An arginine stands out from a helix of our target, a helix-turn-helix transcriptional regulator from Actinomycetes, with a lysine and several small polar residues nearby. The binder is a nanobody that meets this surface with all three CDR loops.

Target sequence: MNGLTDREREVLALVGRGMSNEEIARELVLSPATAKTHVSRAMVKLGVRDRAQLVVLAYETALVTPGWSRDG

Starting nanobody: QVQLQESGGGLVQPGGSLRLSCSASGSISSLDILGWYRQALGKQRELVANIFADDGTEYIDSVKGRFTISRDNAKNMVYLQMNSLKPEDTAVYFCNANKISDDPSGRMYEYWGQGTQVTVSS

Computed backbone of the complex, before any changes:
Amino acid sequence: MNGLTDREREVLALVGRGMSNEEIARELVLSPATAKTHVSRAMVKLGVRDRAQLVVLAYETALVTPGWSRDG
Amino acid sequence: QVQLQESGGGLVQPGGSLRLSCSASGSISSLDILGWYRQALGKQRELVANIFADDGTEYIDSVKGRFTISRDNAKNMVYLQMNSLKPEDTAVYFCNANKISDDPSGRMYEYWGQGTQVTVSS
């Protein structure tokens, strides 16, 4: 949200959808190491220390809305 | 568990160079984020540079083009090459490492060195 790049928002949204680093890598056509790097950068920038906090932030910033969409 | 020890600090004139080294007691190839932070007298510790598992790097604006972070996985070493040093770079420099757990929690565990003093005198 505040100060996040487009890529960081994209990764945060995918984390908020419950995707693993491997799933994010496949979705974004990245290596697993690069996907983990994007998650790591988001965690540092947002000041969070675990993945659950990233999920919370994805919903609080409205990058992901409660909804059970399979729209992909 | 990882123990980190910095070296290479010292006194240098403005415009000079130093290379900081950080030795790790365990394998750094398994760590997700390696970095350098600094703390000037009376200030909060601040990020200087990170190197990530894919060798991507990030620097704060004030050091871009002057500092270079690198690592040598075979030697379990992290380096910070500091060029064109300025008085405002004077600080204690800390080696930092983070491991993000592989379990679903994705918890971040961090490790710190003891620090090495860098002084840039005018």

All structures and outcomes here come from computation, not experiment. Numbering runs sequentially along each chain, with no antibody scheme. Substitutions are always in the binder, and each candidate is built on, and compared with, the best design so far.

Problem: K99T replaces a CDR3 lysine lying near the like charge of target K36. Keep, cut or indifferent?

Solution: Indifferent; predicted binding is flat, so K99 stays. Threonine makes no lasting contact, and the repulsion it removes is probably minor.

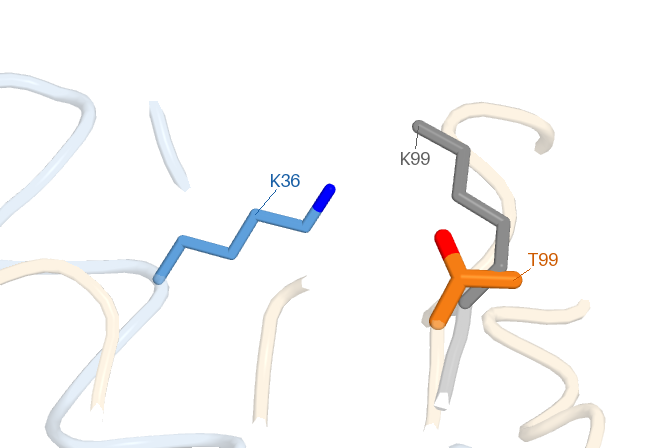
K99T beside target K36, with the old side chain gray, the new one orange and target residues blue. Here and below, any dashes link polar atoms that lie close in one sampled model; the text counts only contacts that most of the models share.

Problem: In CDR2, E58 forms a salt bridge with target R41 but sits near target E8, a like charge. Is E58I an improvement?

Solution: No, it is predicted to be on par, and E58 stays. Isoleucine rests against target K45, and binder F52 reaches target V44. The packing and the relieved repulsion may offset the lost bridge.

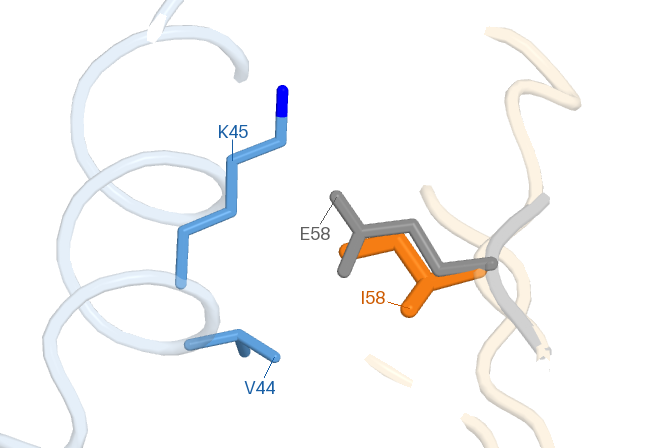
E58I with target V44 and K45, the old binder laid onto the new pose.

Problem: T57, in CDR2, only grazes target R41. How does T57V fare?

Solution: About equally in the model, so it is not adopted. Valine is similar in size and just as peripheral.

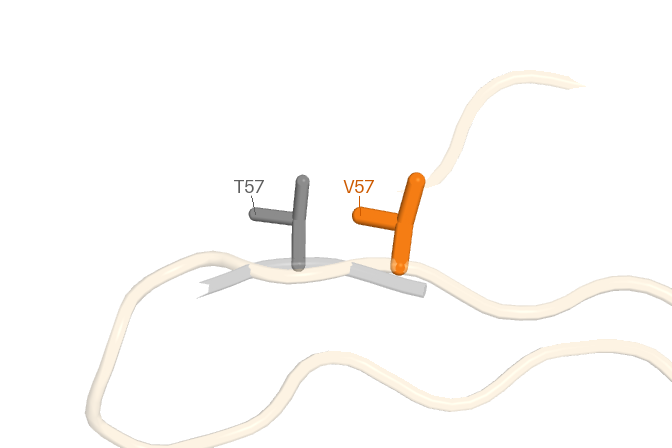
T57V, with no target residue near enough to draw.

Problem: Binder D32 pairs with target K36, D54 rests on target T37, and T57 and Y109 skim target R41 and R49, respectively. Keep, cut or indifferent on D32H/D54Y/T57W/Y109K?

Solution: Cut; predicted binding is far worse, with no dependable placement on the target. Losing two acids and adding a lysine may suit this basic surface poorly, but no one substitution can be blamed.

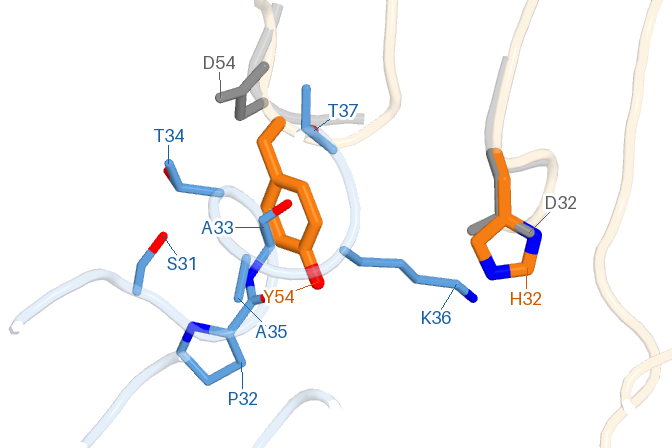
D54Y and D32H laid onto the earlier pose, with target S31 through T37.

Problem: D32E/I33F/G106S/Y109V alters that same partner of target K36, the isoleucine lying on target S40 and V44, and two CDR3 residues that brush target R49. Is it an improvement?

Solution: No, it is a predicted step backward, and the binding mode becomes uncertain. Larger side chains may crowd the interface, though the cause is not isolated.

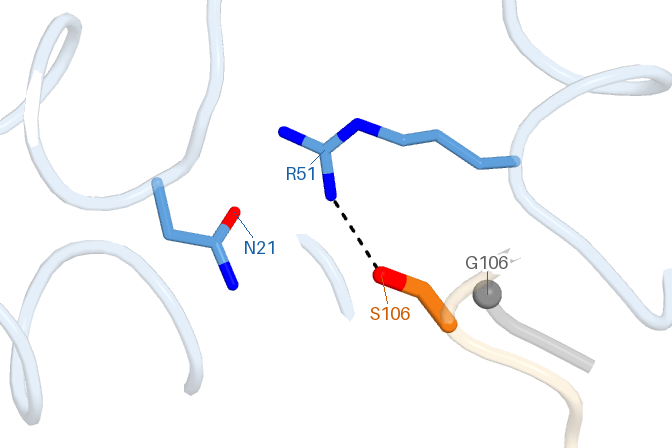
G106S with target N21 and R51.

Problem: Binder F52 covers target T37, S40 and R41, and E58 pairs with that arginine. Binder I100 lies on target K36 and S40, while S105 bonds backbone to backbone with target R51. How does F52Y/E58Q/I100E/S105N fare?

Solution: It is predicted to fare worse, and the model cannot place it reliably. Partly burying a glutamate where isoleucine packed is one possible cost.

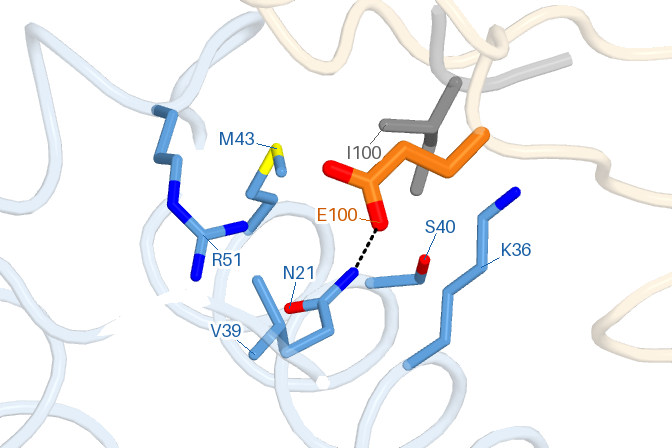
I100E among target N21, K36, V39, S40, M43 and R51.

Problem: F52D puts a small acid in place of the ring over target T37, S40 and R41. Keep, cut or indifferent?

Solution: Keep; predicted binding improves, making this the best design so far. Aspartate still touches target T37 and forms a salt bridge with R41. Binder N50 and D32 gain hydrogen bonds to target R41 and S40, respectively, while binder E110 loses its bridge to target R49. In this setting, pairing with the arginine seems to outweigh losing the ring.

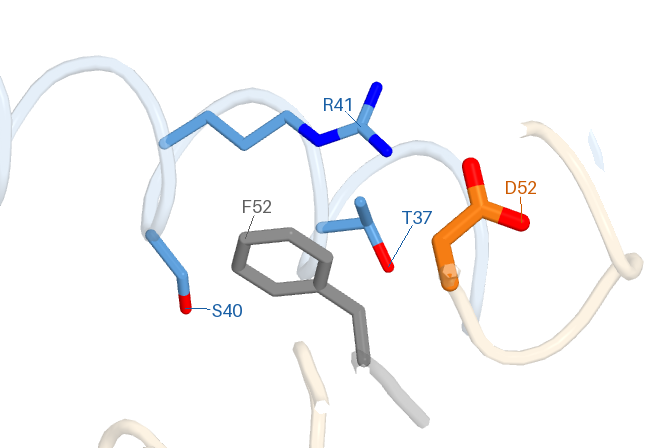
F52D with target T37, S40 and R41.

Problem: Binder I100 now lies against target K36, V39 and M43, and makes a backbone hydrogen bond to K36. Is I100H an improvement?

Solution: Yes, a predicted improvement, and it carries forward. Histidine preserves those contacts and adds a hydrogen bond to target S40, which binder D32 releases. Binder N98 also settles onto target V44. A ring that both packs and hydrogen bonds plausibly suits this partly polar patch.

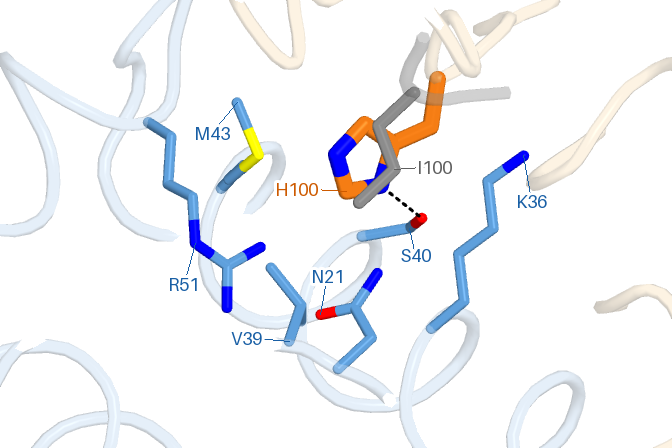
I100H among target N21, K36, V39, S40, M43 and R51.

Problem: Binder D52 pairs with target R41, A53 and D54 lightly touch target T37, and S105 holds the backbone of target R51. How does D52F/A53N/D54Y/S105Y fare?

Solution: It fares better in the prediction, and all four are kept. Y54 spreads over target T34, T37 and H38 and hydrogen bonds to R41. Binder F52 and N53 both meet target T37, and Y105 retains the backbone bond. Broader coverage of the helix may repay the lost salt bridge, though the credit belongs to the set. D54Y also appeared in a losing candidate, so its company evidently matters.

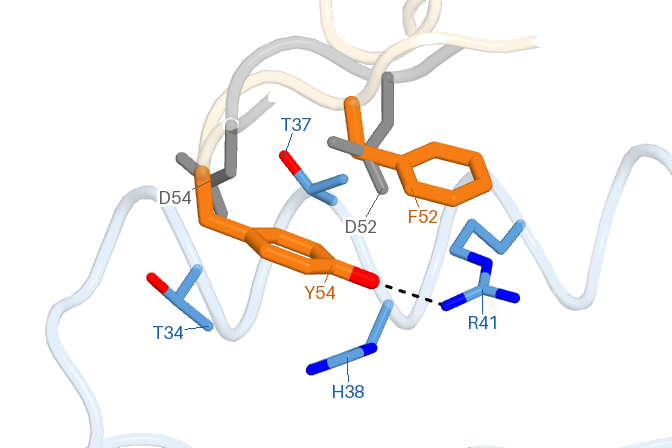
D54Y and D52F with target T34, T37, H38 and R41.

Problem: Binder F52 and E58 both engage target R41, K99 skims target K36 and S40, and G106 bonds to the backbone of target R51. Keep, cut or indifferent on F52M/E58G/K99Q/G106A?

Solution: Cut; computed binding worsens sharply, and no trustworthy complex emerges. Removing a ring and an acid from the same arginine may be too much.

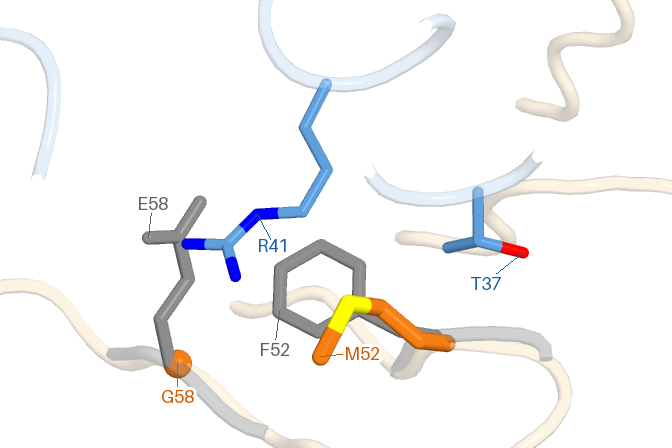
F52M and E58G laid onto the earlier pose, with target T37 and R41.

Problem: Y54A trims away the ring that covers target T34, T37 and H38 and bonds to R41. Is it an improvement?

Solution: No, it is a large predicted step backward, leaving the docking unresolved. This lone substitution shows that the design now leans on the tyrosine, presumably because a methyl group cannot span that surface.

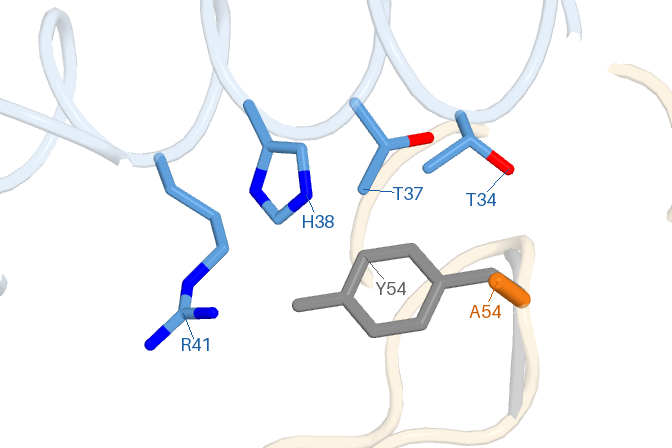
Y54A laid onto the earlier pose, with target T34, T37, H38 and R41.

Problem: Binder F52 again rests on target T37 and R41. How does F52E fare?

Solution: Far worse in the model, so it is dropped. The nanobody adopts a different pose, where glutamate pairs with target R7, hydrogen bonds to H38 and touches L30 and T34. Aspartate helped here earlier, but glutamate is longer and the neighboring residues have changed; either could explain the difference.

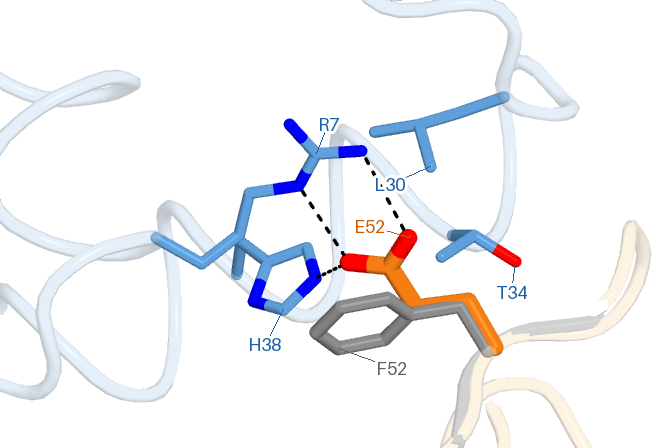
F52E with target R7, L30, T34 and H38, the old binder laid onto the new pose.

Problem: F52L keeps a hydrophobic side chain over target T37 and R41. Keep, cut or indifferent?

Solution: Cut; expected binding falls steeply, and the placement is unreliable. Hydrophobicity alone appears insufficient. Leucine offers the arginine neither a flat aromatic face nor the short acid that worked earlier.

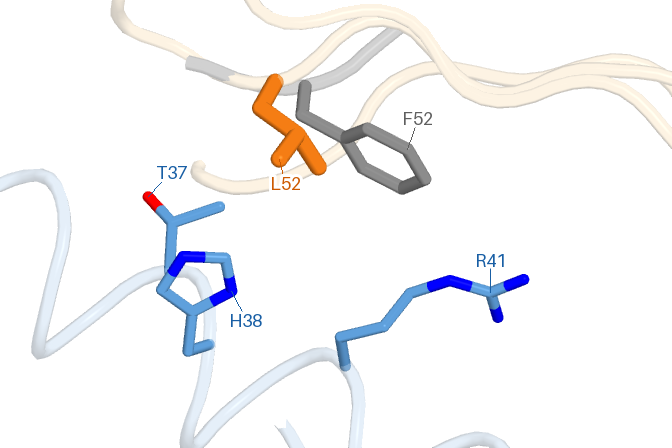
F52L with target T37, H38 and R41.

Problem: Binder L31 makes no lasting contact, K99 brushes target K36 and S40, P104 grazes target R51, and Y105 bonds to that arginine's backbone. Is L31F/K99T/P104G/Y105A an improvement?

Solution: Yes, a predicted improvement, and all four carry forward. T99 hydrogen bonds to target K36, and binder D102 now packs against that lysine. Binder A105 keeps the backbone bond, while F31 and G104 add no contacts. A more flexible CDR3 may settle better, but K99T alone was neutral earlier, so no single substitution earns the credit.

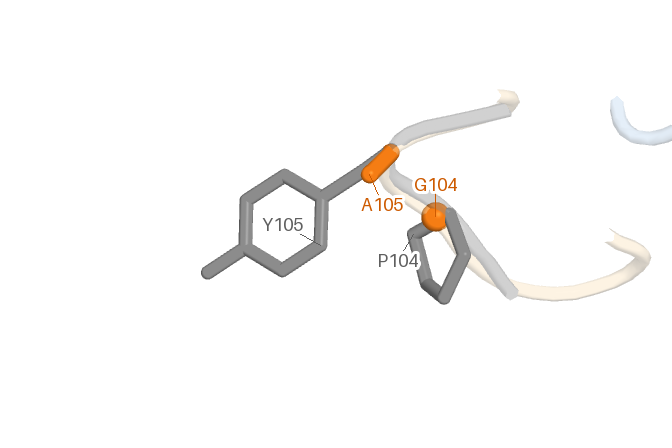
Y105A and P104G, with no target residue near enough to draw.

Problem: Binder Y54 covers target T34, T37 and H38, T99 and D102 engage target K36, D102 also bonds to target N21, and A105 holds target R51. How does Y54G/T99R/D102G/A105V fare?

Solution: It is predicted to fare far worse, with no clear binding mode, and is discarded. Losing the tyrosine could suffice, as Y54A suggests, and arginine brings positive charge back beside target K36.

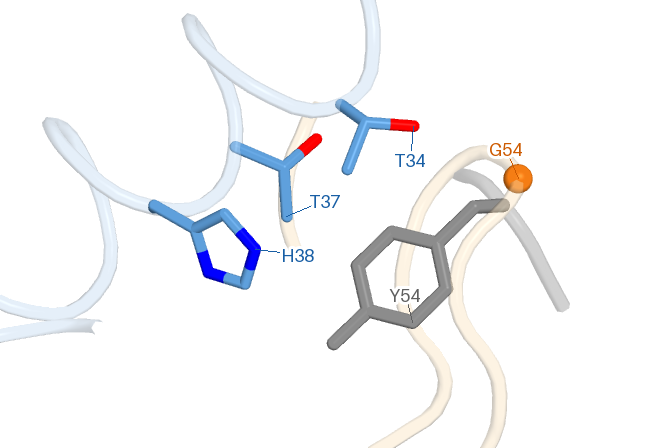
Y54G with target T34, T37 and H38.

Problem: Binder I33 and E58 meet target R41, H100 bonds to target N21, K36 and S40, and M108 lies on target M43 and R49. Keep, cut or indifferent on I33Y/E58Y/H100I/M108S?

Solution: Cut; modelled binding drops a long way, and the complex is poorly defined. Undoing the histidine's gain probably contributes, as may shrinking the methionine.

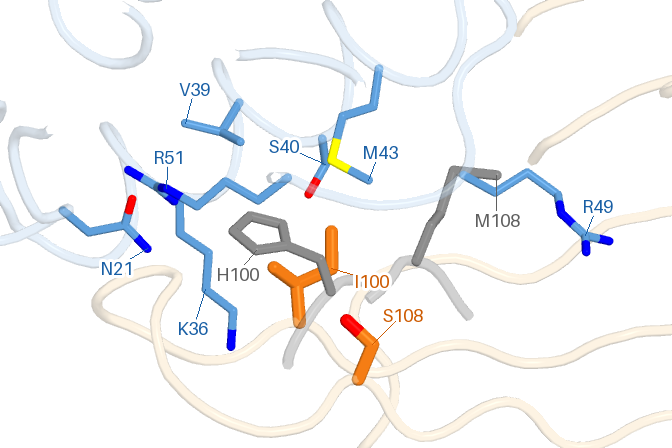
H100I and M108S with target residues including K36, S40, M43 and R49.

Problem: Y54N/E58D/D102S/M108I alters the ring on target T34, T37 and H38, the salt bridge to target R41, the bond to target N21 and the packing on target M43 and R49. Is it an improvement?

Solution: No, it is a major predicted step backward, without a credible docked position. The missing tyrosine is again a likely cause, though the other substitutions may add to it.

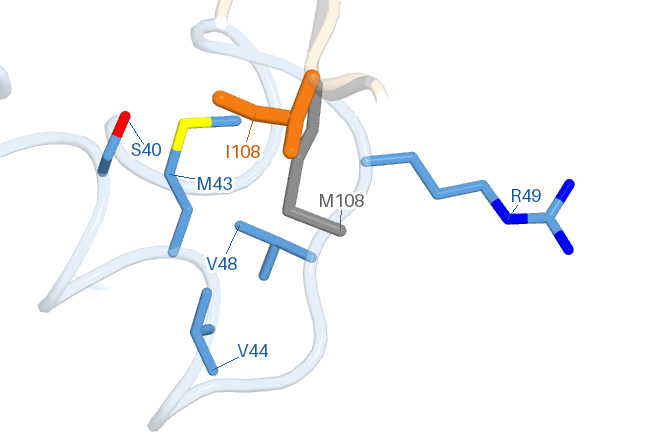
M108I laid onto the earlier pose, with target S40, M43, V44, V48 and R49.

The overall best design carries L31F/A53N/D54Y/K99T/I100H/P104G/S105A relative to the start. It is predicted to bind far better, with a confidently modelled interface.

Final nanobody: QVQLQESGGGLVQPGGSLRLSCSASGSISSFDILGWYRQALGKQRELVANIFNYDGTEYIDSVKGRFTISRDNAKNMVYLQMNSLKPEDTAVYFCNANTHSDDGAGRMYEYWGQGTQVTVSS

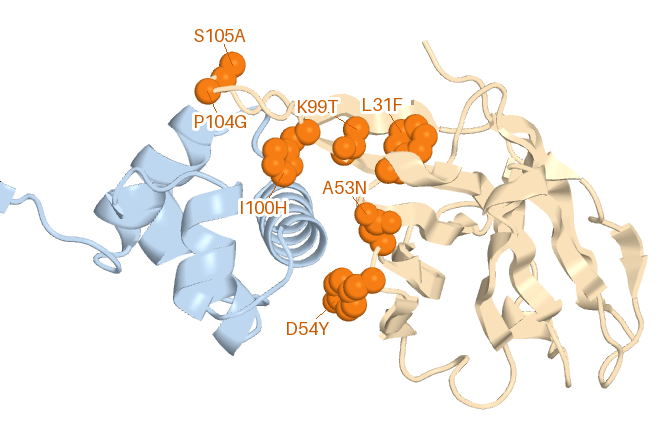
The final complex, target pale blue and binder pale orange, with side chains that differ from the start as orange spheres.

The predictions favor two aromatic residues in CDR2: binder F52 on target T37 and R41, and Y54 across target T34, T37 and H38. In CDR3 they favor histidine at 100, which packs along the helix while hydrogen bonding to target N21 and S40.

Around this core, binder acids D32 and E58 pair with target K36 and R41, respectively, although E58 was replaceable early on. Binder T99 and D102 give K36 further partners. Hydrophobic I33 rests on target S40 and R41, and M108 on M43 and R49. Binder positions 105 and 106 hold target R51 through the backbone, a bond that serine, tyrosine and alanine at 105 all support.

The predictions argue against shrinking Y54 or, with that tyrosine in place, swapping F52 for leucine or glutamate. They also suggest caution about changing several established contacts at once, and about assuming that a charge that helps in one design will help in the next.